# Nanobody design against a DUF3343 domain-containing protein

The target is a DUF3343 domain-containing protein from Tissierellales.

Target sequence: MAGRKYYLTVIRSRNHAVKLHYVLDILDSNKFHLVSTPCEIQAGCSYSIKFYNLNDLSIIENEAKELSIEIFGTFSFERKEGKNIIKRIN

Starting nanobody, numbered sequentially along the chain: QVQLQESGGGLVQAGGSLRLSCAASGRGFSQYIMGWFRQAPGKEREFVAAVNLGGDKTYYADSVKGRFTISRDNAKNTVFLQMNSLKPEDTAVYYCAGLVTLRGARDPNRYAYWGKGTQVTVSS

Here is the predicted structure of the unmutated complex.
Amino acid sequence: MAGRKYYLTVIRSRNHAVKLHYVLDILDSNKFHLVSTPCEIQAGCSYSIKFYNLNDLSIIENEAKELSIEIFGTFSFERKEGKNIIKRIN
Amino acid sequence: QVQLQESGGGLVQAGGSLRLSCAASGRGFSQYIMGWFRQAPGKEREFVAAVNLGGDKTYYADSVKGRFTISRDNAKNTVFLQMNSLKPEDTAVYYCAGLVTLRGARDPNRYAYWGKGTQVTVSS
Repeated sequence: MAGRKYYLTVIRSRNHAVKLHYVLDILDSNKFHLVSTPCEIQAGCSYSIKFYNLNDLSIIENEAKELSIEIFGTFSFERKEGKNIIKRIN
Repeated sequence: QVQLQESGGGLVQAGGSLRLSCAASGRGFSQYIMGWFRQAPGKEREFVAAVNLGGDKTYYADSVKGRFTISRDNAKNTVFLQMNSLKPEDTAVYYCAGLVTLRGARDPNRYAYWGKGTQVTVSS
């Protein structure tokens, strides 16, 4: 069993995550989604930017840098053979 | 590293139309905000139009709003500027440019990548 691979860029500050997502949505209305950070990442009650193409990580990083927003990390998610495979990219 | 090449410039009578194209080569075209700027002799380079990554949000200088349309085709790595109702004041070298962040889309000093320009001349 294989699911669609995706990525989460975790922002520990909720206010910063909302601000970053607002700007990212203006850049592209379809690439970036604001979601609750899964508990497996152990980043507290935080939000993440969900996206599907790793090449788009640079867009997130560039905008976060412009806004002085700290990124906790970026993780890949993939479901294989009924199991969640989670890897830290950054 | 994107390389940009403009085409479609030329001589046109006032009231006429031209369509400029900007072909991008290299990686990551869909990750750039794309803009058009123009420079007349003796004047500073000025903002004309910009389009976001997805093509659904566009921005125009007041002097061209309603007459010019920017668009992009990410599958073909191409940006367009449709210029209608041209005036002699539109005479300039037109430049295509690329930017990586939303802030400063109207500021030529924020754009990292530039084409070599194409001449547009509008005769009265």

All structures and binding effects here are computed rather than measured, and may be mistaken.

## CDR3 against the helix bearing N62 and E66

The first variant carries T101->V in the binder's CDR3, and the predicted result is a gain in binding over the starting design. T101 rests against target N62 and E63, and valine keeps both contacts while adding E66. The two side chains are similar in shape, but valine has a methyl in place of the hydroxyl, which probably suits the nonpolar stems of these polar residues. This variant becomes the running best.

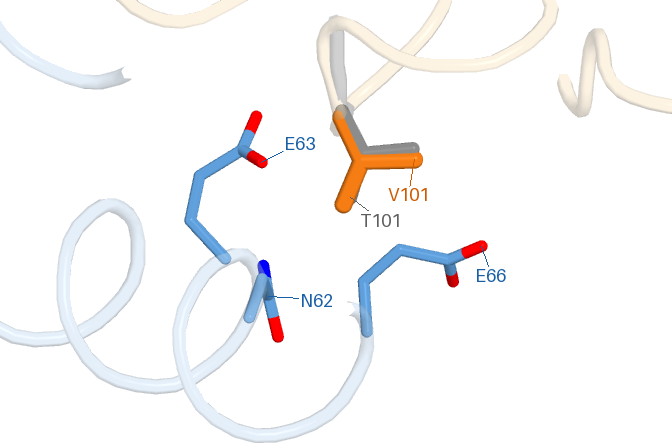
T101->V beside target N62, E63 and E66, with the old side chain in gray, the new one in orange and target residues in blue. The close-ups each come from a single predicted structure, whose polar contacts are dashed; only those that persist from model to model count as bonds in the text.

Variant R103->K, also in CDR3, is predicted to preserve affinity. Binder R103 lies against target E66 and forms a salt bridge with it, while lysine keeps the packing without the bridge. A long, positive side chain near this glutamate may be enough, whatever the exact pairing. The running best keeps arginine.

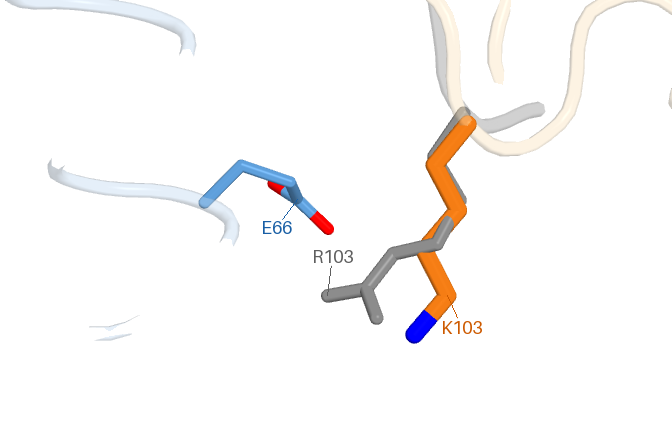
R103->K with target E66.

## CDR1 and CDR2 around L27 and I59

With Q31->N in CDR1, modelled binding matches the running best. Binder Q31 hydrogen-bonds to the backbone of target N55 and leans on I59. Asparagine offers the same amide on a shorter arm and makes both contacts, so little changes. Q31 stays.

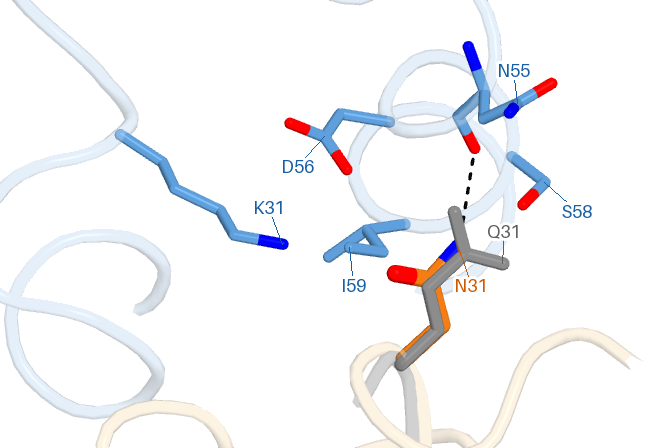
Q31->N among target K31, N55, D56, S58 and I59.

For D56->Y in the binder's CDR2, the predicted result is a large loss relative to the running best. The aspartate only grazes target S29, in the loop following L27, and the tyrosine variant cannot be placed on the target with confidence. So light a contact hardly explains the loss. The ring may be too bulky here, or it may disturb the shape of CDR2. The substitution is dropped.

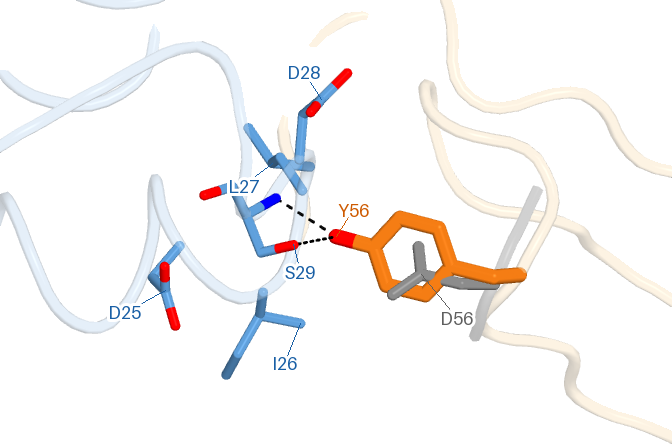
Binder D56->Y near target D25, I26, L27, D28 and S29.

Variant L53->I, in CDR2, is predicted to enhance affinity. Binder L53 makes a backbone-to-backbone hydrogen bond with target L27 and nestles against L27 and I59. Isoleucine retains all of this and also touches D28. Elsewhere on the binder, G54 gains its own backbone bond to L27, while Q31 loses its bond to the backbone of target N55.

Isoleucine is just as hydrophobic as leucine but branches closer to the backbone, which may seat the loop more snugly on L27. I53 joins V101 in the running best.

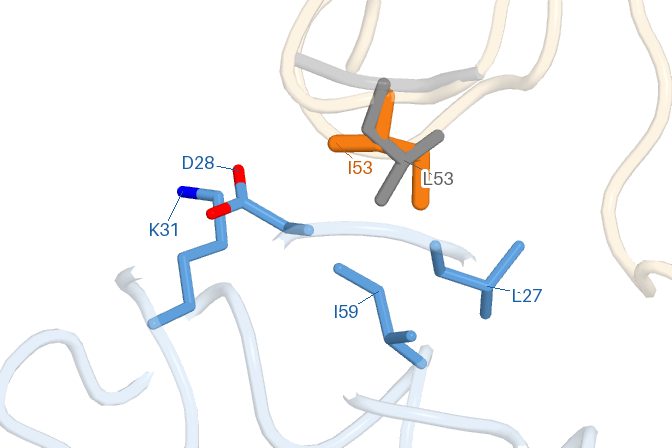
L53->I with target L27, D28, K31 and I59.

Substitution G54->F, next along CDR2, falls far short of the running best in predicted binding. Binder G54 bonds to target L27 through its backbone, and with phenylalanine no reliable arrangement of the complex emerges. Glycine permits close approach and backbone angles that other residues disfavor, and a large ring plausibly spoils one or both. G54 is retained.

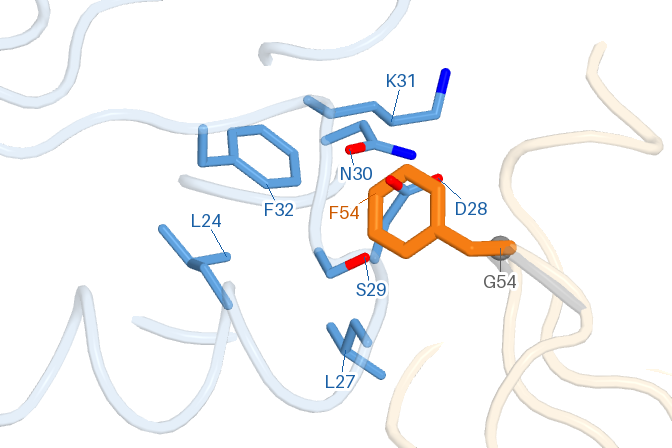
G54->F laid onto the earlier design's pose, near target L24, L27, D28, S29, N30, K31 and F32.

Binding for the I53->G variant is computed to be far weaker than for the running best. Binder I53 packs against target L27, D28 and I59 and bonds to the L27 backbone, whereas the glycine variant has no dependable binding position. Glycine could still form that bond in principle, so the likely cause is the missing hydrophobic side chain, perhaps along with a floppier loop. Isoleucine stays.

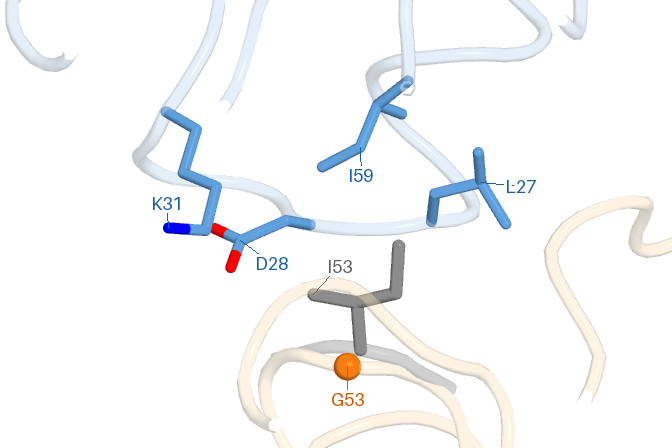
I53->G laid onto the earlier design's pose, with target L27, D28, K31 and I59.

## The flanks of the interface in CDR3 and CDR1

Variant R103->S is predicted to lower affinity sharply. It removes the arginine that packs and pairs with target E66, and the model no longer settles on a convincing complex. Since lysine is tolerated without a salt bridge, that bond alone is unlikely to be the explanation. Serine gives up both length and positive charge, and either could matter. R103 remains.

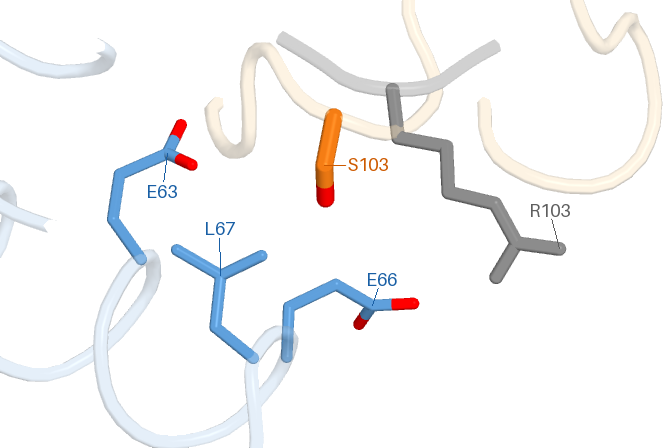
R103->S near target E63, E66 and L67.

With Q31->S, predicted binding is level with the running best. In the current model, binder Q31 touches target N55 and I59 and hydrogen-bonds to target D56. Serine keeps only the I59 contact at no evident cost, which suggests that the polar contacts here contribute little. The substitution is not carried forward.

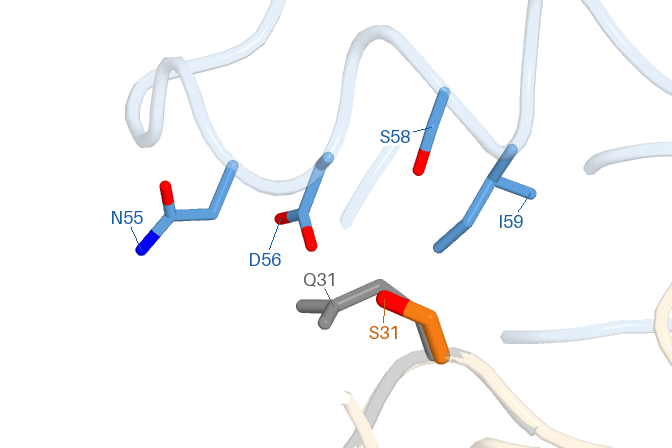
Q31->S with target N55, D56, S58 and I59.

For A105->L in CDR3, the computed result is a gain in binding over the running best. Neither alanine nor leucine makes a persistent contact with the target, so the contacts do not explain it. The larger side chain might steady CDR3 from within the nanobody, but that is conjecture. L105 is carried forward with V101 and I53.

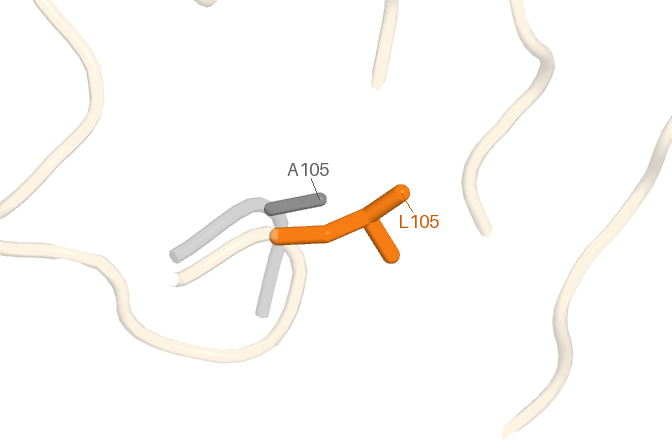
A105->L, with no target residue close enough to be drawn.

Variant Q31->N, now made on this updated running best, is predicted to leave affinity about the same. Here binder Q31 only rests on target I59. Asparagine keeps that contact and adds hydrogen bonds to S58 and the backbone of N55. The extra bonds bring no clear benefit, perhaps because water satisfies these groups about as well. Glutamine is kept.

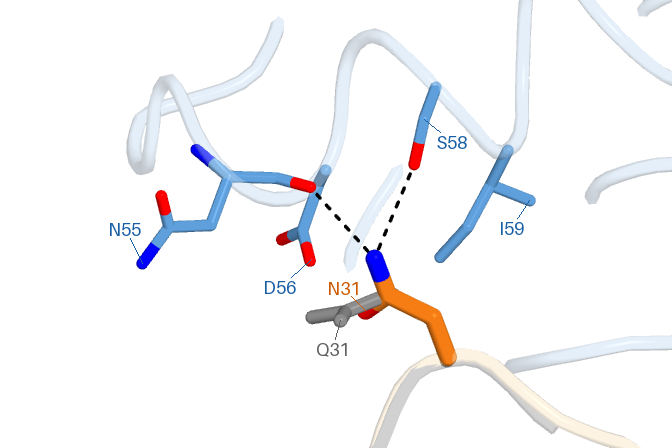
Q31->N with target N55, D56, S58 and I59.

## CDR3 between the target's helices

Substitution V101->F underperforms the running best by a wide margin in predicted binding. Binder V101 sits against target N62, E63 and E66. Phenylalanine keeps the latter two but loses N62, which the neighboring binder residue V100 touches instead. That shift suggests the ring is too large and displaces the loop. Together with the threonine comparison, it points to a site that prefers a compact nonpolar residue, and V101 stays.

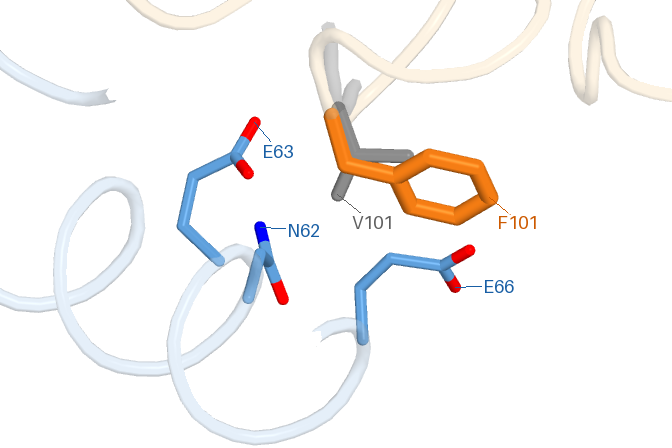
V101->F against target N62, E63 and E66.

For L102->I, the predicted result is a loss in binding relative to the running best. Binder L102 covers the hydrophobic patch of target V23, I26 and L27, while its backbone hydrogen-bonds to E63. Isoleucine keeps everything except V23, apparently because its shape fits that part of the patch less well. The swap that helps at position 53 thus hurts here, and leucine is retained.

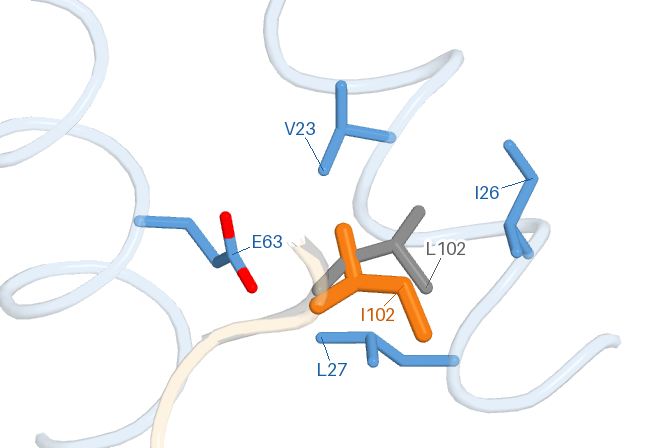
L102->I with target V23, I26, L27 and E63.

Variant L102->Y is predicted to lower affinity. Tyrosine reaches target V23, I26 and L27 and keeps the backbone bond to E63, so the contacts alone do not account for the loss. A flat ring with a hydroxyl may fit this aliphatic surface less closely than leucine. Both substitutions at this position suggest that shape matters beyond which residues are touched. L102 stays.

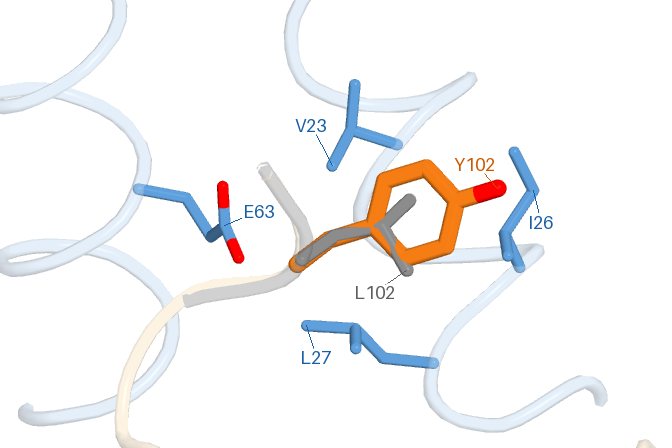
L102->Y with target V23, I26, L27 and E63.

## CDR2 along I26, L27 and S29

With I53->K, modelled binding falls far below the running best. Binder I53 bonds to the backbone of target L27 and lies against L27 and I59, and the lysine variant yields no trustworthy complex. Putting a flexible, charged side chain against two hydrophobic residues is probably costly. The substitution is discarded.

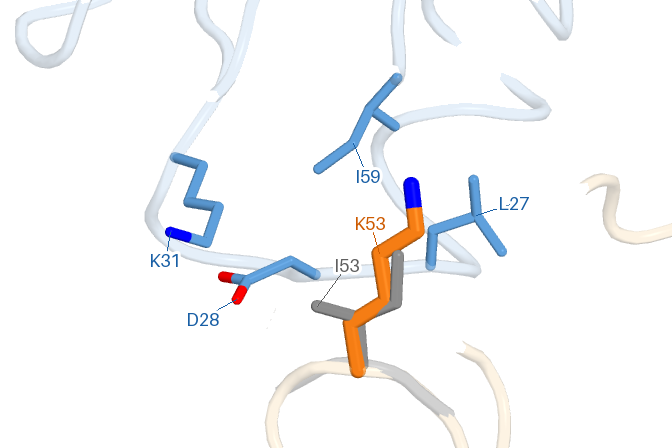
I53->K laid onto the earlier design's pose, with target L27, D28, K31 and I59.

For the binder's D56->G, the predicted result is parity with the running best. The aspartate hydrogen-bonds to target S29 in this model, and glycine has no lasting contact with the target. The bond therefore looks dispensable, which supports reading the tyrosine result as a problem of added bulk. The running best keeps D56.

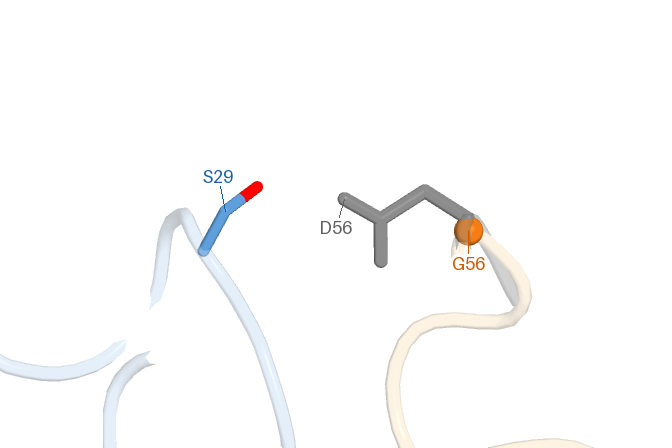
Binder D56->G near target S29.

Variant Y59->L, at the end of CDR2, is predicted to lower affinity greatly. Binder Y59 only brushes target I26, yet with leucine the nanobody cannot be positioned reliably. That faint contact does not explain the size of the effect. The ring may support nearby binder residues or shelter the edge of the interface. Y59 is retained.

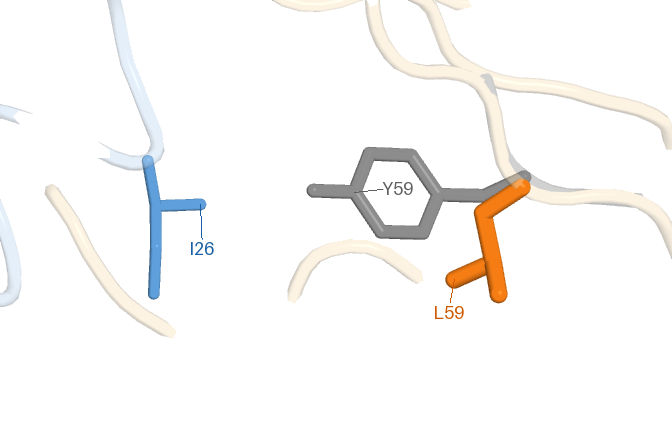
Binder Y59->L laid onto the earlier design's pose, near target I26.

Substitution I53->Y trails the running best by a large margin in predicted binding. It replaces the isoleucine seated on target L27 and I59, and the resulting complex is too uncertain to assign contacts. Tyrosine is probably too broad for the space. With glycine and lysine also faring badly, this site appears to need a medium-sized aliphatic side chain, and I53 stays.

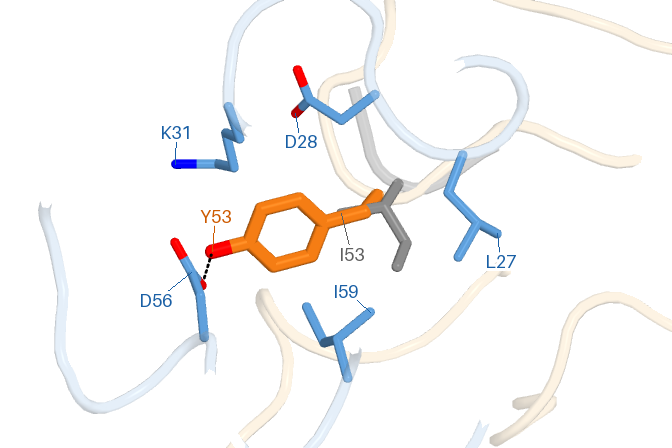
I53->Y among target L27, D28, K31, D56 and I59.

## What the target asks of a binder

The best design overall combines L53->I, T101->V and A105->L. It is predicted to bind far better than the starting nanobody, and its interface is modelled with confidence.

Final sequence: QVQLQESGGGLVQAGGSLRLSCAASGRGFSQYIMGWFRQAPGKEREFVAAVNIGGDKTYYADSVKGRFTISRDNAKNTVFLQMNSLKPEDTAVYYCAGLVVLRGLRDPNRYAYWGKGTQVTVSS

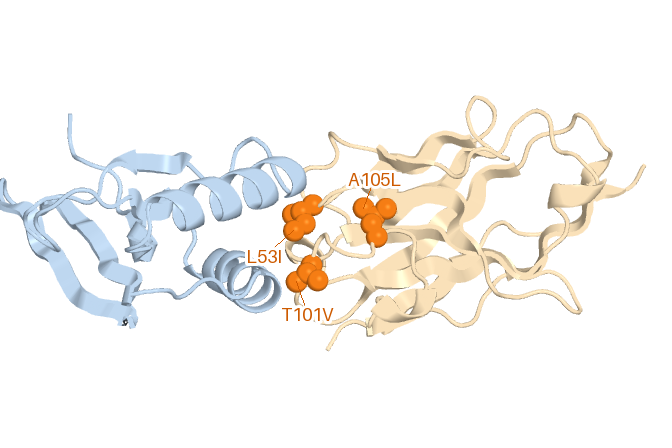
The whole final complex, with the target in pale blue, the binder in pale orange and the side chains that differ from the start as orange spheres.

The predictions favor a binder that closely covers target L27 and its hydrophobic neighbors V23, I26 and I59. Isoleucine is preferred at binder position 53 and leucine at 102. CDR2 also holds the target's backbone, with N52 bonding to I26 and L27, and I53 and G54 to L27. Binder I33 and K57 add packing on L27 and I26 respectively, though these two and N52 remain untested.

Along the helix bearing target N62, E63 and E66, the predictions favor a compact valine at binder 101 and a long, positive side chain at 103. Binder R110, also untested, forms another salt bridge with E66. Leucine at 105 and tyrosine at 59 are favored for reasons the contacts leave open. Binder position 31 accepts glutamine, asparagine or serine, and 56 accepts aspartate or glycine, so hydrogen bonds at these positions seem to offer little.

The predictions disfavor aromatic rings at binder positions 53, 54, 56, 101 and 102, as well as glycine or lysine at 53, isoleucine at 102, serine at 103 and leucine at 59. They favor keeping G54 and fitting modest aliphatic side chains closely to the target's helices, with a positive charge beside E66.